User: The target is a barstar family protein from Streptomyces.

Target sequence: MRFTDGLDVVTPSGIREVLDEASRRGFALYVLDTDGRADRESFFHAVRETLPLDPPLTSSRSWDALADSLWEGLRTETSGSSRVVVVWRDVVTPDGAAEEDFRTALEVLGDVAGSLADPGITGGAPKHVPVRVAVGPRHGSTATATATAEDTGDRVYPRPA

Starting minibinder: PENRAEWTIQEWLEYQDETGNADDFEAFLEAQIAEARRAGRSRRVLIRLQRILLRLRRKRRRR

This is the structural model for those sequences.
């Protein structure tokens, strides 16, 4: 199985396959664990604890600062040679204010991965960092209907405009 | 705008994110890129500055 470039949202069972493939192929694997949460503070905390940031963040209030530090951290992590995968493994379908935070986090991660892979941006030194995000239904939730449409790994969130 | 000349890139990014004042930050980034070129700064520095500017301009076009 090949990792496609960029960010993809997968099922909890799909993430197991991603983890197994990364291990089998010897990828450097970064695993974000937000304990099911997707709000800004939980995401920033997980990123600051787990992902390479250059420079380290001084606050949890700026998505743009996170995007810049993460881009530089991931770019320098490989010193040119390591294959890297980022996995956010356990998001429970967010609601309310956390839904907007989750969409922004996906946009940031996708933008970082996309700009790392762009030879025009990187001056001819692209780096392919697949990002995979597992989203599952909320236990005991009444808001599960949209996640059960088909057994095809259908997208949970619309693509950004 | 006192003390902006002493701000790091991260401080500028936080300020822009909090205030939405893109004009001052864009001008700052353009000046930094020009200075980095004149001073012969490393290609890595230029690439990072240009990436930040590209992201800022894309966000402004969306608004």
């Amino acid at each position: 199985m090949r990792f496609t470039d960029g960010l993809d949202v997968v099922t909890p069972s799909g993430i197991r396959e991603v983890l197994d493939e990364a291990s089998r192929r010897g990828f450097a694997l970064y695993v974000l664990d937000t304990d099911g949460r997707a709000d800004r503070e939980s995401f920033f905390h997980a990123v600051r604890e787990t992902l390479p940031l250059d420079p380290p963040l001084t606050s949890s209030r700026s998505w743009d600062a996170l995007a810049d530090s993460l881009w530089e951290g991931l770019r320098t992590e490989t010193s040119g040679s390591s294959r890297v995968v980022v996995v956010w493994r356990d998001v429970v379908t967010p609601d309310g204010a956390a839904e907007e935070d989750f969409r922004t986090a996906l946009e940031v991660l996708g933008d970082v991965a996309g700009s790392l892979a762009d030879p025009g941006i990187t001056g001819g030194a692209p780096k392919h960092v697949p990002v995979r995000v597992a989203v599952g239904p909320r236990h005991g939730s009444t808001a599960t209907a949209t996640a059960t449409a088909e057994d095809t790994g259908d997208r949970v969130y619309p693509r950004p405009a | 705008p006192e003390n902006r000349a002493e701000w790091t890139i991260q401080e500028w990014l936080e300020y822009q994110d909090e205030t939405g004042n893109a004009d001052d930050f864009e001008a700052f980034l353009e000046a930094q890129i020009a200075e980095a070129r004149r001073a012969g700064r490393s290609r890595r520095v230029l690439i990072r500055l240009q990436r930040i500017l590209l992201r800022l301009r894309r966000k402004r076009r969306r608004r």

Every structure and binding outcome here is computed rather than measured. What does leucine in place of the binder's Ile52 do?

Expert: Predicted binding is essentially unchanged. Either side chain, on the binder's third helix, rests against target Asp68, so the two similarly sized hydrophobic residues appear interchangeable here. The starting design remains the template, the best design so far and the basis for new mutations.

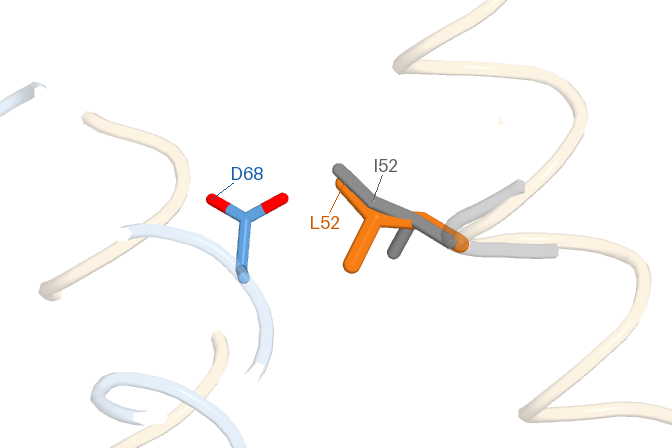
Leucine (orange) in place of binder Ile52 (gray), with target Asp68 in blue. The close-ups each come from a single predicted structure, whose polar contacts are dashed; the discussion ignores those that don't recur across predictions.

User: What about serine in place of Gln10, together with valine in place of Leu54?

Expert: This design scores below the template and is set aside. Gln10, on the first helix, hydrogen-bonds to target Thr58 and the backbone of Pro56 and Thr58, and touches Leu57. Leu54, on the third, meets target Ile121. The mutant has no reliably modelled pose. Shorter side chains may fail to reach these partners, but neither mutation can be blamed separately.

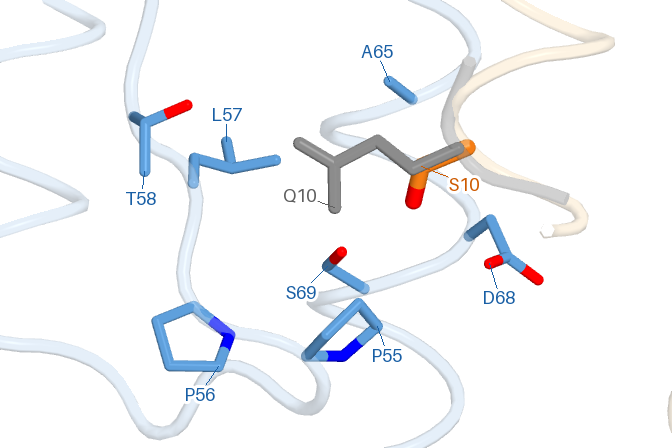
Serine in place of binder Gln10, with target Pro56, Leu57 and Thr58.

User: And leucine in place of Arg43?

Expert: It is predicted to be harmless, though no gain, so the template stays. Arg43, on the third helix, touches target Gly123 and hydrogen-bonds to its backbone. Leucine makes no lasting contact, which suggests those interactions are dispensable in this design.

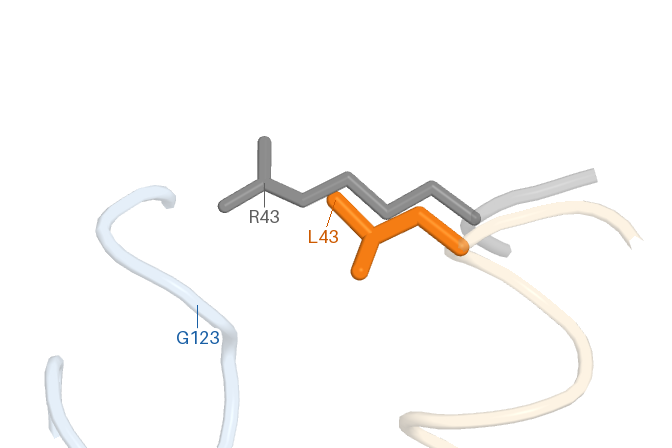
Leucine in place of binder Arg43, with target Gly123.

User: How does histidine in place of Arg51 fare?

Expert: Predicted binding is greatly improved. Arginine at this third-helix position lies against target Trp71 and Ile121 and hydrogen-bonds to Ser115. Histidine keeps all of that and also packs against Ser115, so its compact ring may fit better than a long, charged chain. Nearby, binder Arg44 gains a backbone hydrogen bond with target Arg75 and contact with Thr76, while binder Ile47 reaches target Arg75. This design becomes the template.

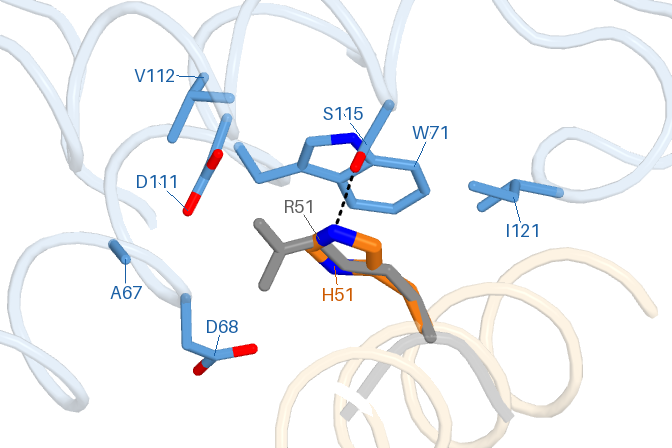
Histidine in place of binder Arg51, with target Trp71, Ser115 and Ile121.

User: What happens with serine in place of Asp17?

Expert: The design scores about level with the template, which is retained. Both residues, on the first helix, touch and hydrogen-bond to target Ser62. Serine gives up hydrogen bonds to the backbone of target Trp63 and Asp64, but also removes a negative charge beside Asp64. The two effects may cancel.

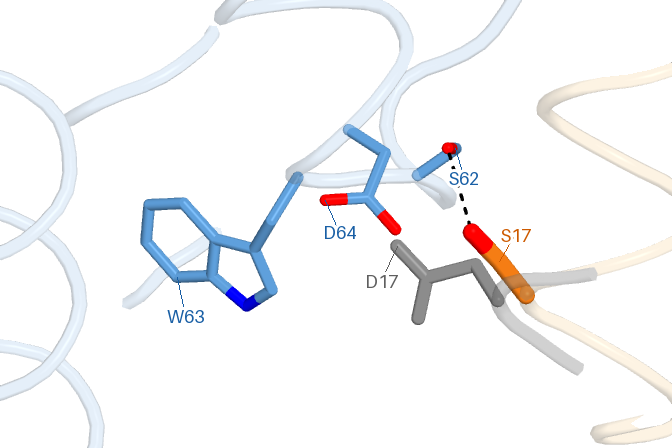
Serine in place of binder Asp17, with target Ser62, Trp63 and Asp64.

User: And alanine in place of Gln10?

Expert: The calculation strongly disfavors it, and yields no dependable pose. A methyl group cannot reproduce glutamine's hydrogen bonds to the target loop at Pro56 and Thr58, so the amide probably serves as an anchor. Gln10 stays.

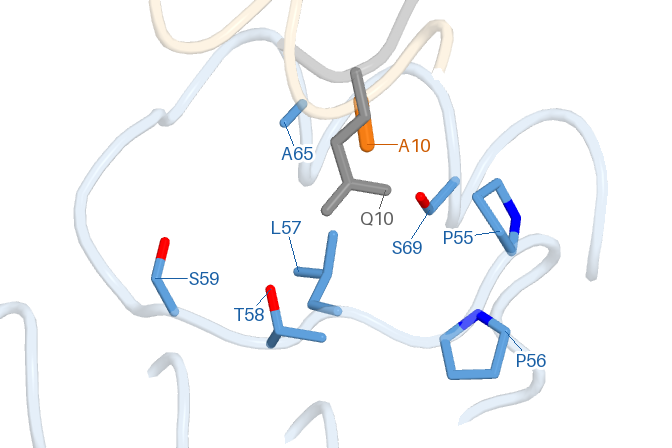
Alanine in place of binder Gln10, with target Pro56, Leu57 and Thr58.

User: What does threonine in place of Arg43 do?

Expert: Predicted binding is sharply reduced, and the binder's placement becomes uncertain. Losing arginine's hydrogen bond to target Gly123 is an insufficient explanation, since leucine is tolerated, albeit on an earlier template. Threonine branches close to the backbone and may suit the helix less well than either. Arg43 is kept.

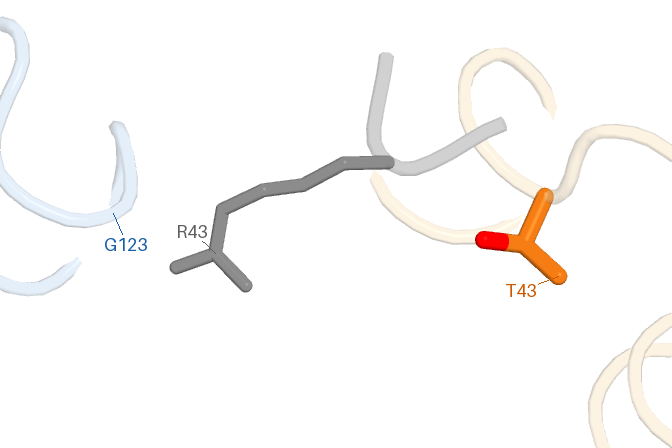
Threonine in place of binder Arg43, overlaid on the earlier design's pose, with target Gly123.

User: How about lysine in place of Leu13?

Expert: That is predicted to be very harmful. Leu13, on the first helix, sits against target Asp64, Ala65 and Asp68, whereas lysine gives no trustworthy complex. Despite the nearby acids, this spot seems to call for leucine's close hydrophobic fit more than a positive charge. Leucine remains.

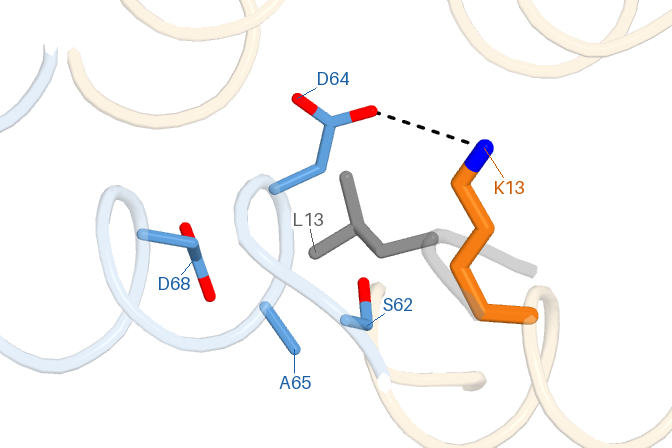
Lysine in place of binder Leu13, with target Asp64, Ala65 and Asp68.

User: And glutamate in place of Gln16?

Expert: This design scores above the template and replaces it. Gln16, on the first helix, only grazes target Asp64. Glutamate puts a like charge near that residue, and binder Ile47 loses its contact with target Arg75. The contacts do not explain the gain.

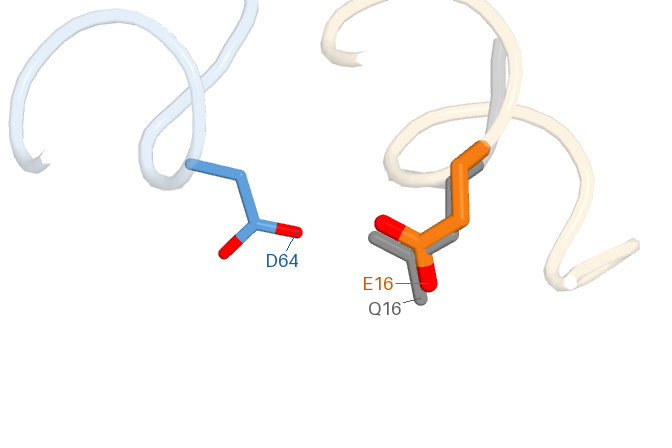
Glutamate in place of binder Gln16, with target Asp64.

User: What about arginine in place of His51?

Expert: The reversal is strongly disfavored by the calculation, so His51 stays. Arginine still meets target Trp71 and Ile121 and forms a salt bridge with Asp111, but loses both contacts with Ser115. Binder Arg44 trades its backbone hydrogen bond with target Arg75 for a salt bridge with Asp54, and binder Arg48 leaves target Glu72. The added salt bridges apparently cannot make up for histidine's fit.

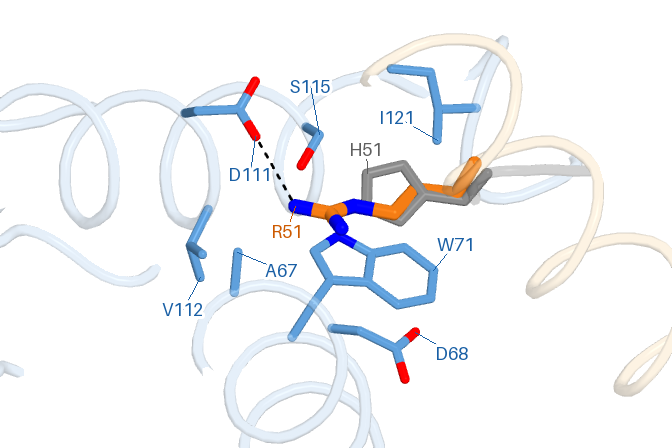
Arginine in place of binder His51, with target Trp71, Asp111, Ser115 and Ile121.

User: And phenylalanine in place of Leu13, along with arginine in place of His51?

Expert: The pair scores far below the template and is dropped. Phenylalanine touches target Asp64 and Ala65 but misses Asp68. Binder Glu14 and Asp17 stop packing against target Ser62, and Asp17 loses its bond to the backbone of target Trp63. Arginine bridges to target Asp111 and hydrogen-bonds to Ser115, without histidine's packing there. Because arginine alone is predicted to be very harmful, phenylalanine's share is unclear.

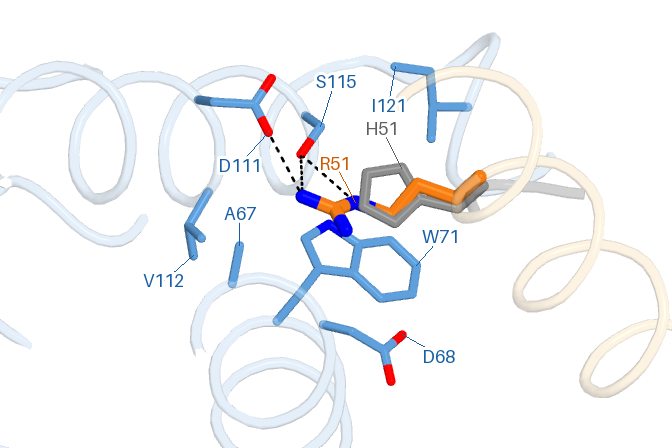
Arginine in place of binder His51 in the double mutant, with target Trp71, Asp111 and Ser115.

User: What does aspartate in place of Glu16 do?

Expert: Predicted binding is reduced, and Glu16 is retained. Both acids sit near target Asp64, so the contacts do not distinguish them. Aspartate's weaker tendency to form helices is one possible cause.

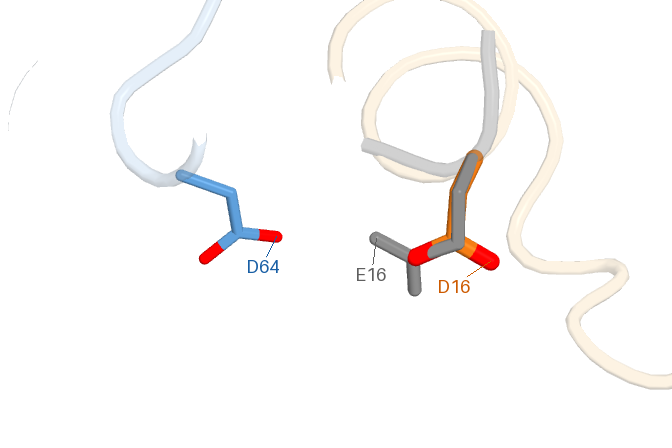
Aspartate in place of binder Glu16, with target Asp64.

User: How about isoleucine in place of Gln10, with alanine in place of Leu54?

Expert: Together they are predicted to be very harmful, and neither is kept. Isoleucine touches target Pro55 and Ala65 but makes none of glutamine's hydrogen bonds, while alanine still reaches target Ile121. Despite some new packing elsewhere, binder Glu14 and Arg44 lose hydrogen bonds with target Ser59 and Arg75 respectively, and binder His51 stops packing against target Ser115. Losing the amide plausibly matters, given the result for alanine at position 10, but the mutation at 54 may contribute.

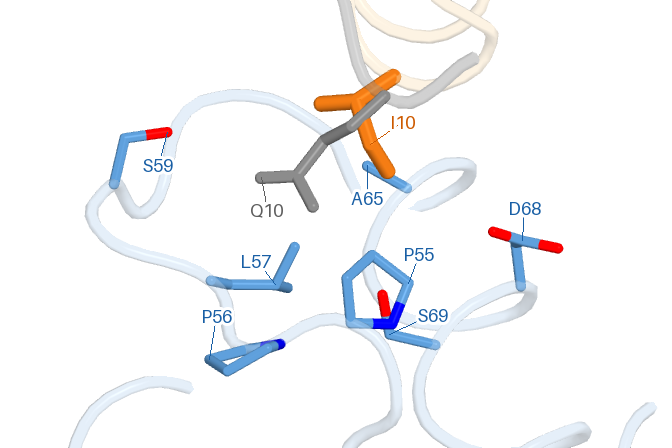
Isoleucine in place of binder Gln10, with target Pro55, Pro56, Leu57 and Ala65.

User: And glutamate in place of Asp17, with aspartate in place of Asn21?

Expert: The calculation favors this design, which becomes the template. Glutamate preserves aspartate's hydrogen bonds to target Ser62 and the backbone of Trp63 and Asp64, and adds packing against Trp63. Binder Gln10 also gains contact with target Ala65. Position 21, in a binder loop, has no persistent target contact before or after. Glutamate's longer reach may help, but the two mutations cannot be credited separately.

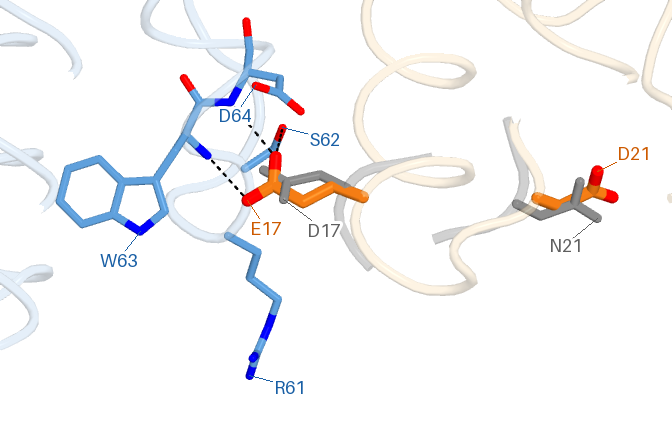
Glutamate in place of binder Asp17 and aspartate in place of Asn21, with target Arg61, Ser62, Trp63 and Asp64.

User: What about phenylalanine in place of Leu13 on its own?

Expert: It scores below the template, so Leu13 stays. The ring again meets target Asp64 and Ala65 but not Asp68. Binder Gln10 loses its hydrogen bond to target Pro56, binder Glu17 loses its bond to target Ser62, and binder Glu14 shifts its packing from target Ser62 to Arg61. The extra bulk may nudge the first helix out of position.

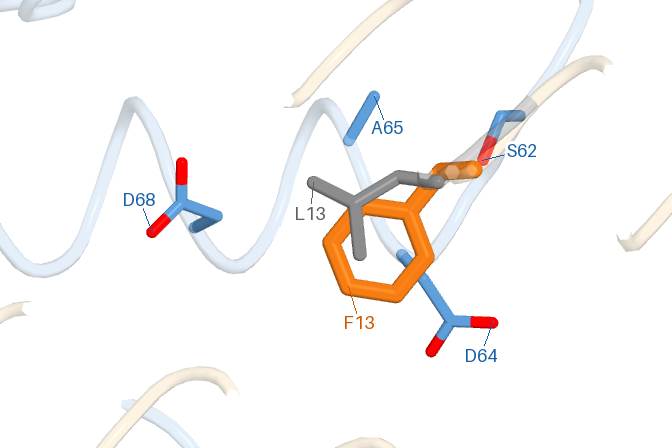
Phenylalanine in place of binder Leu13, with target Ser62, Asp64, Ala65 and Asp68.

User: And leucine in place of Arg48?

Expert: Predicted binding is greatly reduced. Arg48, on the third helix, forms a salt bridge with target Asp68 and leans on Glu72. The leucine design cannot be placed with confidence, plausibly because this acidic patch needs a positive partner. Arginine is kept.

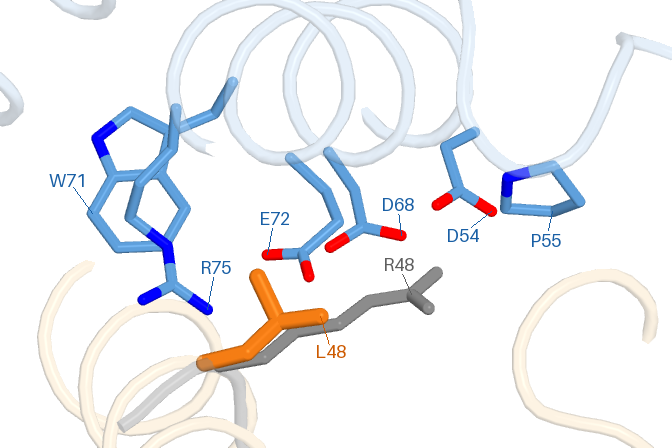
Leucine in place of binder Arg48, overlaid on the earlier design's pose, with target Asp68, Trp71 and Glu72.

User: What happens with leucine in place of Arg44?

Expert: The design scores far below the template and is discarded. Arg44, on the third helix, has a backbone hydrogen bond with target Arg75, which leucine only brushes. Losing that bond may loosen this edge of the interface.

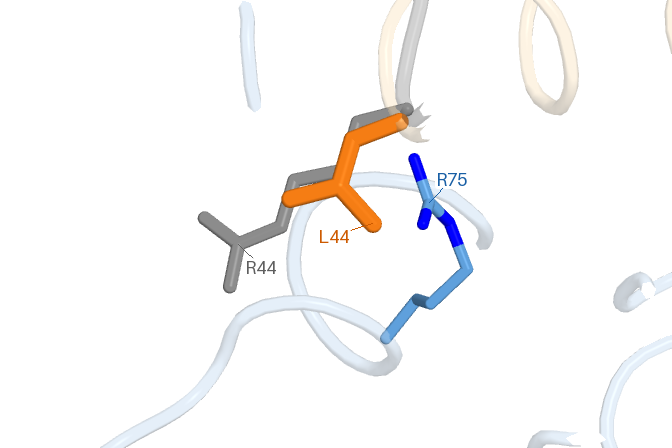
Leucine in place of binder Arg44, with target Arg75.

User: Which design is best overall, and what does this target want from a binder?

Expert: The best carries Glu16, Glu17, Asp21 and His51. It scores far above the starting design and has a confidently predicted interface.

Its sequence: PENRAEWTIQEWLEYEEETGDADDFEAFLEAQIAEARRAGRSRRVLIRLQHILLRLRRKRRRR

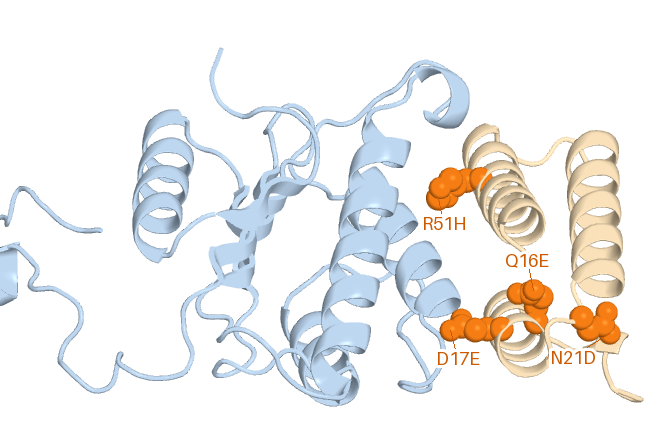
The whole final complex, with the target pale blue, the binder pale orange and side chains that differ from the start as orange spheres.

The predictions favor a binder that engages through two helices. On the first, they favor glutamine at 10 to hydrogen-bond with the target's Pro56 to Thr58 loop, and leucine at 13 against target Asp64, Ala65 and Asp68. Glutamate is preferred at 16 for reasons the contacts leave open. Glutamate at 17, reaching target Ser62 through Asp64, is favored together with aspartate at 21.

On the third helix, the largest predicted gain comes from histidine at 51, among target Trp71, Ser115 and Ile121. Arginine is favored at 48, paired with target Asp68, and at 44, beside target Arg75. Leucine is tolerated at 43 and 52, at least in the starting design.

The predictions argue against removing the amide at 10, and against lysine or phenylalanine at 13, aspartate at 16, threonine at 43, leucine at 44 or 48, and arginine at 51. Although this target surface is acidic, they favor positive charge only at particular positions, and close fit and hydrogen bonding elsewhere.